# Substitutions in a nanobody modelled against a Roseobacteraceae protein

The target was a Roseobacteraceae protein annotated as "membrane fusogenic activity", or possibly one domain of it.

Target sequence: MSLADDLANKLAARVIAHVEKTGDDDMIAVMARALGDSSQTLQEAFVTSVRVQRAAIRAERLLRDRIAEFEAKKRTVKSDD

Starting nanobody: EVQLVESGGGLVQPGRSLTLSCAASGFTASTALSGWYRQAPGKQRELVAAIFSTLLWYADSVKGRFTISRDNAKNSIYLQMNSLRPEDTALYYCAADPGYPSDTAYWGQGTQVTVSS

This is the structural model for those sequences.
Amino acid sequence: MSLADDLANKLAARVIAHVEKTGDDDMIAVMARALGDSSQTLQEAFVTSVRVQRAAIRAERLLRDRIAEFEAKKRTVKSDD
Amino acid sequence: EVQLVESGGGLVQPGRSLTLSCAASGFTASTALSGWYRQAPGKQRELVAAIFSTLLWYADSVKGRFTISRDNAKNSIYLQMNSLRPEDTALYYCAADPGYPSDTAYWGQGTQVTVSS
Repeated sequence: MSLADDLANKLAARVIAHVEKTGDDDMIAVMARALGDSSQTLQEAFVTSVRVQRAAIRAERLLRDRIAEFEAKKRTVKSDD
Repeated sequence: EVQLVESGGGLVQPGRSLTLSCAASGFTASTALSGWYRQAPGKQRELVAAIFSTLLWYADSVKGRFTISRDNAKNSIYLQMNSLRPEDTALYYCAADPGYPSDTAYWGQGTQVTVSS
């Protein structure tokens, strides 16, 4: 377990929550630059964590929507019977 | 050799305060990423607070109550814990990542904090 990875994950989660709520995508670049001024290692961990977490959010949305679509089809078919 | 030694734990009543100290040797704390973790029995270790340069981070569960700080002259990291709650009961660990030449975090042995009536 790396302290840098843990902090990067925590900061990424906070920034992503802000972006999801407000649409302020610029905050990702702002934070990455601020971290990079002091630590390239922390900056890289942050950028990686943002990419992974956003990808996971998009994947979860896709799955959720697909499941809901199939449940709606089930009810429609039963209703036609 | 990198060494971290925690102190300041103890048994206190809810609402009281404690200051944890972490004396660092073998690296310069002012240029390291440092933090405090805690682990309650049966739970996963969690990052509570971290300090790097001017960057400070706190877990939501302790924000506003805990303050991490650094004393460069003493090469030490501190955790000021105010308004302690029974849920803060845990073994508290100091951790530091000097960043160079390794990205490996170093850990202290821990100091027990118990908050109980």

All structures and outcomes were computed, and none was measured by experiment.

1. The variant with tryptophan in place of Ala95, in the binder's CDR3, was predicted to be a step backward from the starting design, which remained the reference. Neither could be placed reliably on the target, so no contact explained the difference.

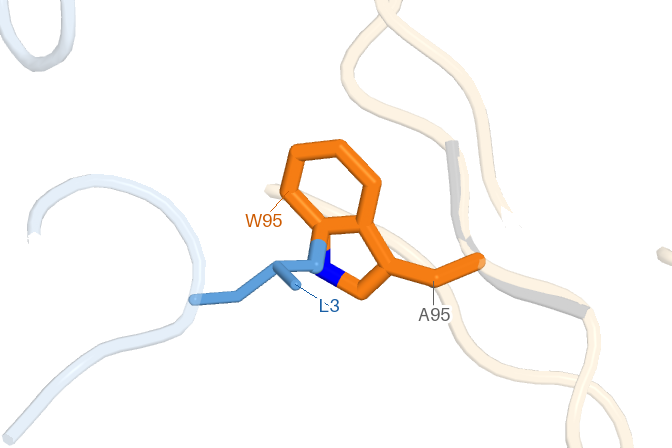
Tryptophan in place of Ala95 near target Leu3, with the old binder laid onto the new pose, the old side chain gray, the new one orange and the target blue. These views use one predicted model apiece and draw its polar contacts as dashes; only those that persist from model to model count as bonds in the text.

2. In silico, valine in place of Leu55 left affinity about the same. The CDR2 valine lay against target Leu35, but the reference had no dependable pose for comparison, and leucine stayed.

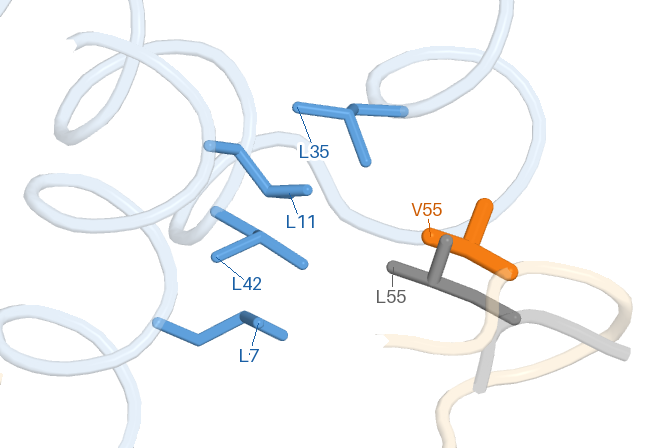
Valine in place of Leu55, with target Leu7, Leu11, Leu35 and Leu42.

3. The binder was given phenylalanine in place of Asp97, and its predicted grip loosened. The binding mode was uncertain with either residue at this CDR3 position, which left the loss unexplained.

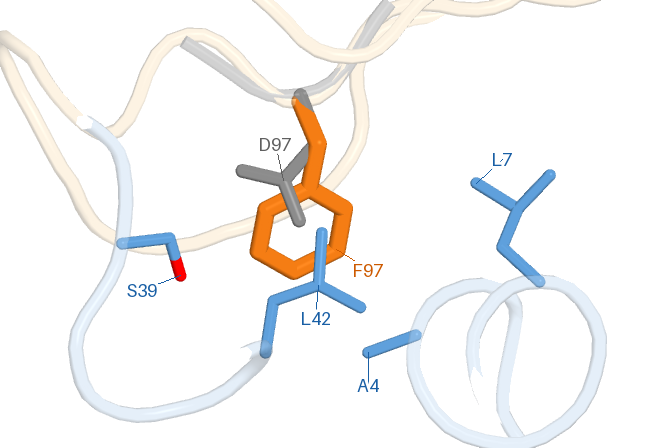
Phenylalanine in place of Asp97, with the old binder laid onto the new pose near target Ala4, Leu7, Ser39 and Leu42.

4. With glutamine in place of Ala105, the nanobody was expected to be a superior binder. Where the reference had lacked a reliable pose, this CDR3 glutamine packed against target Ser2 and Leu3 and hydrogen-bonded to the Leu3 backbone. Its reach and its amide, both absent from alanine, probably anchored the loop at the start of a target helix. This variant became the reference.

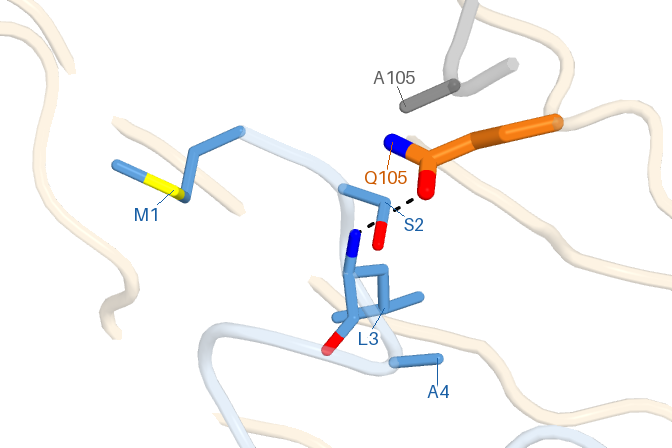
Glutamine in place of Ala105, with target Met1, Ser2, Leu3 and Ala4.

5. The variant with isoleucine in place of Asp97 looked like an improvement in the model. Aspartate had only grazed target Ala4, whereas isoleucine packed against it. A hydrocarbon side chain plausibly suited the alanine methyl group better than a carboxylate, which is costly to withdraw from water. Ile97 was carried forward.

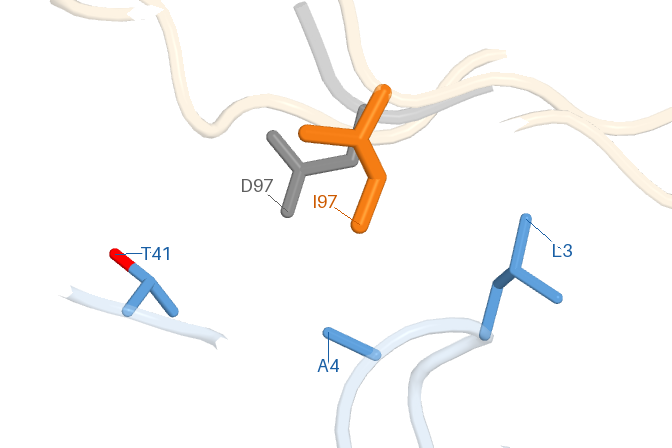
Isoleucine in place of Asp97, with target Leu3, Ala4 and Thr41.

6. Valine in place of Leu33 lowered the computed affinity. This CDR1 leucine had spanned target Leu3, Ala4, Leu7 and Leu42, while valine reached only Leu3 and Leu42. Binder Ile97 picked up target Leu3, but binder Trp57, Tyr58 and Asp60 lost their contacts with target Arg14. Valine was probably too short to fill the hydrophobic patch.

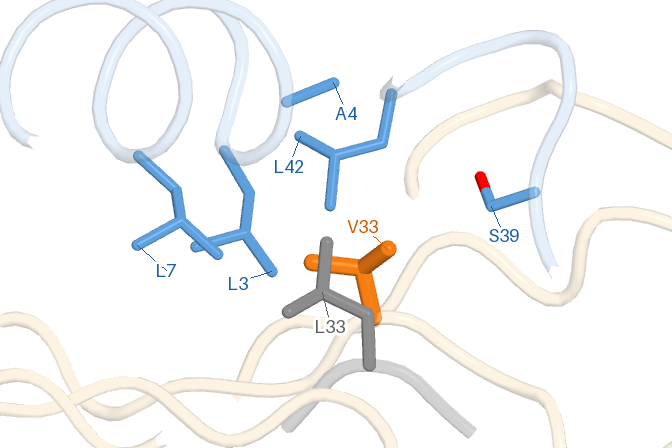
Valine in place of Leu33, with target Leu3, Ala4, Leu7 and Leu42.

7. The binder received tyrosine in place of Trp57, and its modelled grip was much as before. Both rings lay against target Leu7, Lys10 and Arg14, suggesting that a smaller aromatic could cover the same surface from CDR2. The reference kept tryptophan.

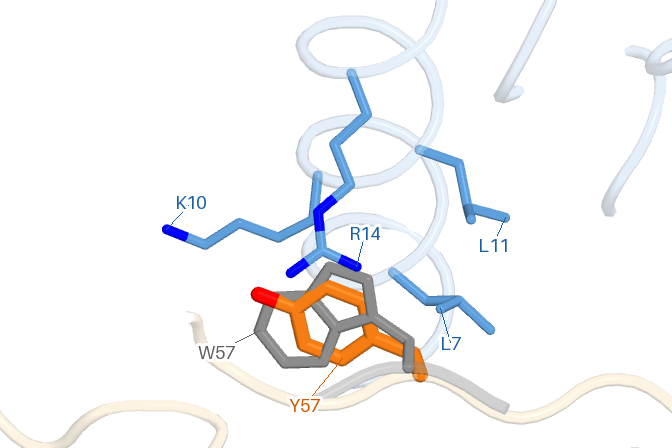
Tyrosine in place of Trp57, with target Leu7, Lys10, Leu11 and Arg14.

8. With tryptophan in place of Ile97 and leucine in place of Tyr100, the nanobody was predicted to be an inferior binder. Tryptophan still met target Ala4 and also reached Thr41, but leucine gave up the tyrosine's faint contact with target Ser38 and Gln40. Binder Leu47 also parted from target Asp6. Either substitution, or both, could have been responsible.

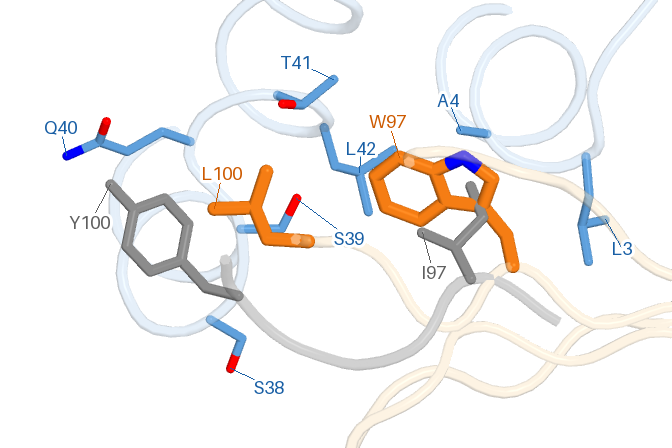
Tryptophan in place of Ile97 and leucine in place of Tyr100, with target Ala4, Ser38, Gln40 and Thr41.

9. The variant with lysine in place of Ala50 was computed to be a large step backward. The CDR2 alanine had rested on target Leu7, and with lysine the complex no longer had a credible pose. A long, charged side chain presumably could not fit where a methyl group had met a hydrophobic surface.

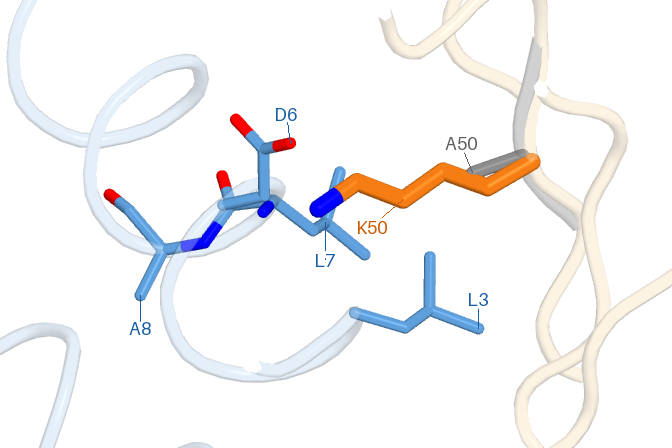
Lysine in place of Ala50, with the variant laid onto the earlier pose near target Leu3, Asp6, Leu7 and Ala8.

10. In silico, aspartate in place of Gln105 lowered affinity. It kept the contact with target Ser2 and the hydrogen bond to the Leu3 backbone, but no longer packed against Leu3. Binder Ile97 gained a contact with that leucine, while binder Trp57 and Tyr58 left target Arg14. The hydrogen bond alone seemed insufficient, and glutamine's length or neutrality probably mattered too.

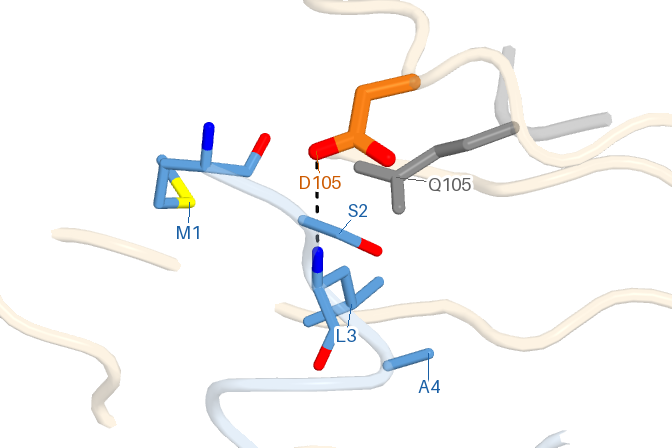
Aspartate in place of Gln105, with target Met1, Ser2, Leu3 and Ala4.

11. The binder was altered to carry valine in place of Gln105, and its predicted grip loosened greatly. Glutamine had held target Ser2 and Leu3, but the variant could not be positioned with confidence. Valine is short and has no side-chain hydrogen-bonding group, so, like the original alanine, it probably provided no anchor.

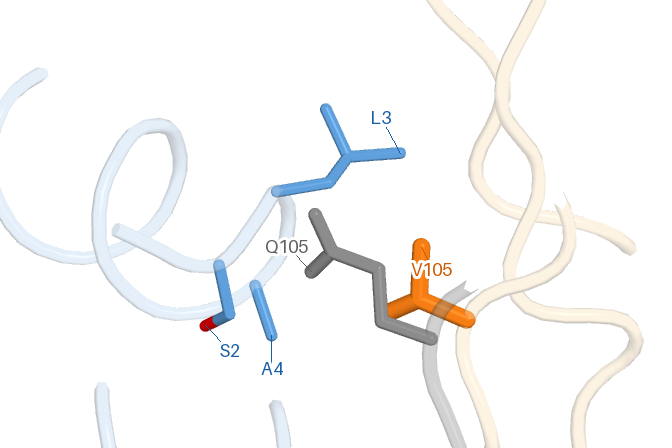
Valine in place of Gln105, with target Ser2, Leu3 and Ala4.

12. With leucine in place of Ile97 and threonine in place of Tyr100, the nanobody was expected to bind less well. Leucine merely brushed target Leu3, Ala4 and Ser39, where isoleucine had packed against Ala4, and threonine lost the light contact with target Ser38 and Gln40. Binder Leu47 reached target Lys10, but binder Tyr58 and Asp60 released target Arg14. Shape at binder position 97 may have mattered, although the two substitutions were not tested apart.

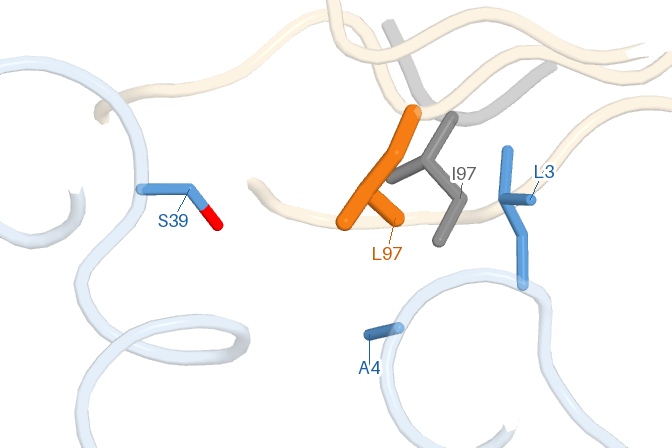
Leucine in place of Ile97, with target Leu3, Ala4 and Ser39.

13. The variant with tyrosine in place of Leu33 looked far worse in the model. Leucine had fitted among target Leu3, Ala4, Leu7 and Leu42, whereas tyrosine left no trustworthy pose. Together with the valine result, this suggested a site with strict size requirements, underfilled by valine and crowded by a phenol ring.

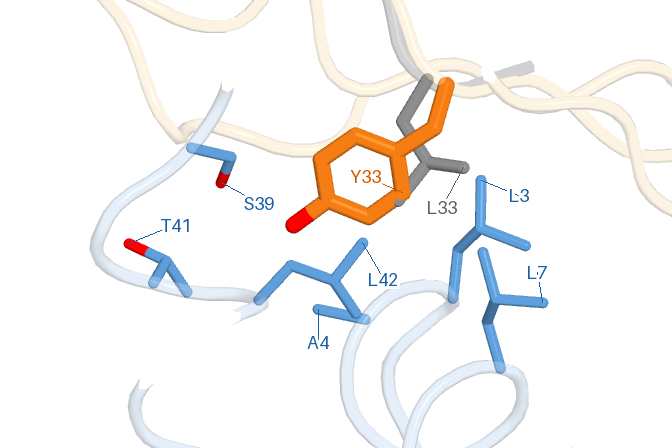
Tyrosine in place of Leu33, with target Leu3, Ala4, Leu7 and Leu42.

14. Glutamine in place of Trp57, together with phenylalanine in place of Tyr58, reduced the computed affinity. Glutamine retained target Leu7 and Lys10 but not Arg14. Phenylalanine only skimmed target Lys10, and the hydrogen bond from its backbone to Arg14 disappeared, as did the salt bridge from binder Asp60. Binder Leu47 lost target Leu3, while binder Tyr37, Gln105 and Trp107 gained contacts with target Met1. Since tyrosine had been tolerated at position 57, loss of the ring was a plausible but unisolated cause.

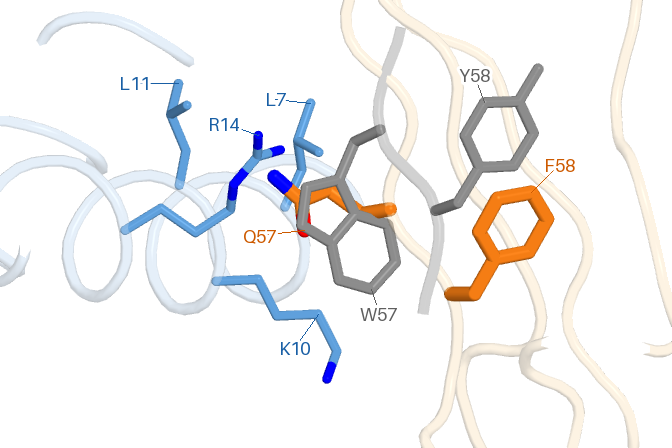
Glutamine in place of Trp57 and phenylalanine in place of Tyr58, with target Leu7, Lys10 and Arg14.

15. The binder was given valine in place of Phe52, and its predicted grip tightened. The CDR2 phenylalanine had touched target Ser38, Ser39 and Leu42. Valine kept only Ser38, which binder Ser53 now also met, and binder Trp57, Tyr58 and Asp60 lost target Arg14. These contacts did not explain the gain, although a smaller side chain may have eased crowding against the target. This variant became the reference.

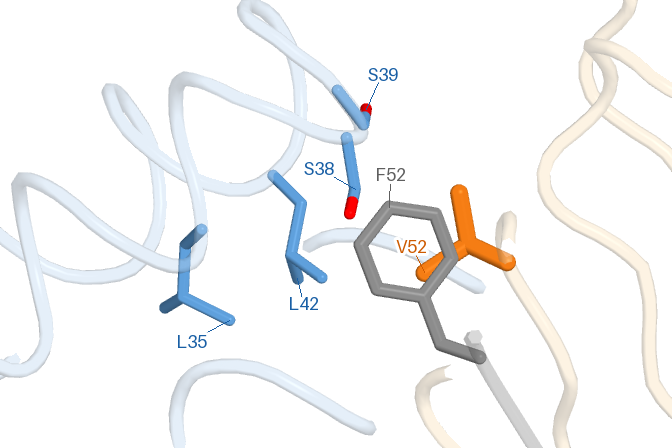
Valine in place of Phe52, with target Leu35, Ser38, Ser39 and Leu42.

16. With glycine in place of Ser53 and tyrosine in place of Pro101, the nanobody was predicted to bind better. Glycine kept only a trace of the serine's contact with target Ser38. Proline had made no lasting contact, whereas tyrosine packed against target Gln40 and hydrogen-bonded through its backbone to target Thr41. Binder Tyr100 now lay against target Gly36 and Ser38 and hydrogen-bonded to the Gly36 backbone. Replacing proline frees a backbone NH and may have let CDR3 settle onto the target, but the glycine could also have contributed. Both substitutions were carried forward.

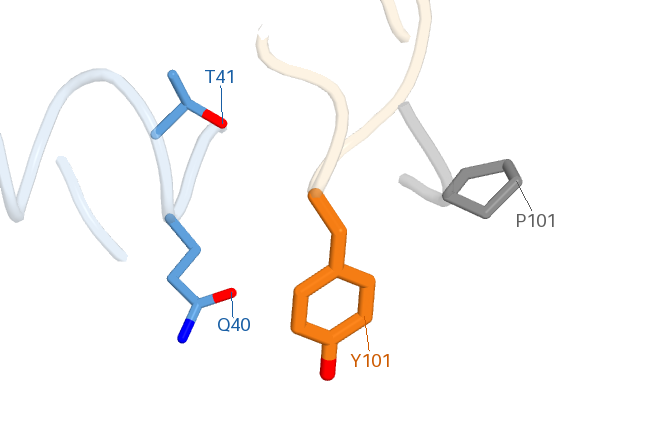
Tyrosine in place of Pro101, with the old binder laid onto the new pose near target Gln40 and Thr41.

17. The variant with phenylalanine in place of Tyr101 looked equivalent in the model. Both the packing against target Gln40 and the backbone hydrogen bond to target Thr41 survived, so the hydroxyl appeared dispensable. The reference kept tyrosine.

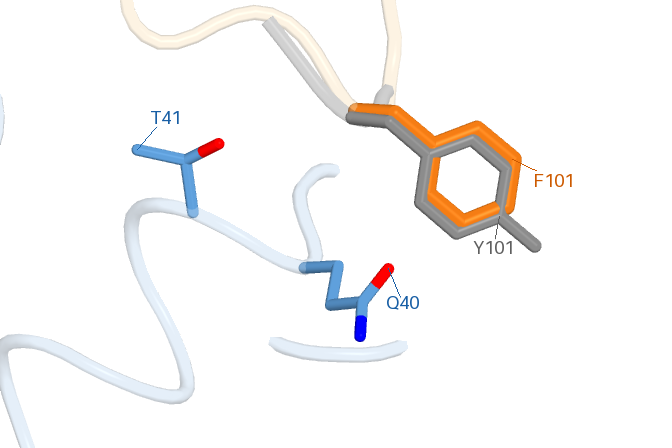
Phenylalanine in place of Tyr101, with target Gln40 and Thr41.

18. In silico, arginine in place of Thr54 made little difference to affinity. Neither residue engaged the target consistently from this CDR2 position, which probably explained the tolerance of added size and charge. Threonine stayed.

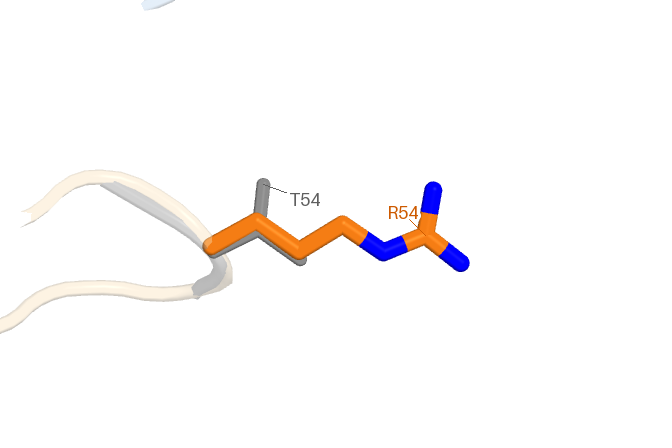
Arginine in place of Thr54, with no target residue near enough to be drawn.

The best design was variant 16, which was predicted to be far better than the start. It carried valine in place of Phe52, glycine in place of Ser53, isoleucine in place of Asp97, tyrosine in place of Pro101 and glutamine in place of Ala105, and its interface was modelled with confidence.

Final nanobody: EVQLVESGGGLVQPGRSLTLSCAASGFTASTALSGWYRQAPGKQRELVAAIVGTLLWYADSVKGRFTISRDNAKNSIYLQMNSLRPEDTALYYCAAIPGYYSDTQYWGQGTQVTVSS

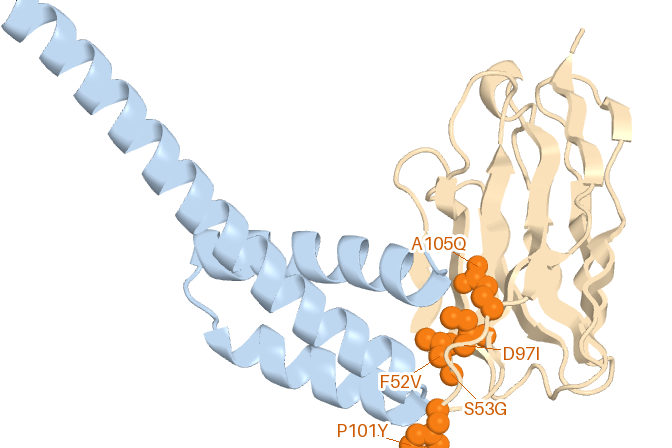
The final complex, with the target pale blue, the binder pale orange and the side chains that differ from the start as orange spheres.

The predictions favored a binder that covered the target's helical patch of Leu3, Ala4, Leu7 and Leu42 with nonpolar side chains of well-matched size: leucine at 33, alanine at 50, isoleucine at 97 and an aromatic ring at 57. Binder framework residues Tyr37 and Leu47 extended this surface, with Tyr37 hydrogen-bonding to target Asp6. Glutamine was preferred at binder position 105, where it both packed against target Leu3 and bonded to its backbone.

Along target Gly36 to Thr41, the models favored valine over phenylalanine at binder position 52, and a CDR3 in which Tyr100 and an aromatic residue at 101 supplied packing while the backbone from 100 to Ser102 made hydrogen bonds. Bonds to target Arg14 appeared dispensable, since the best design lacked them and even held its own like-charged Lys63 nearby.

The predictions weighed most heavily against lysine at binder position 50, tyrosine at 33 and valine at 105. They also disfavored valine at 33, aspartate or alanine at 105, tryptophan at 95, aspartate or phenylalanine at 97, and the paired replacements tried for Ile97 and Tyr100 and for Trp57 and Tyr58.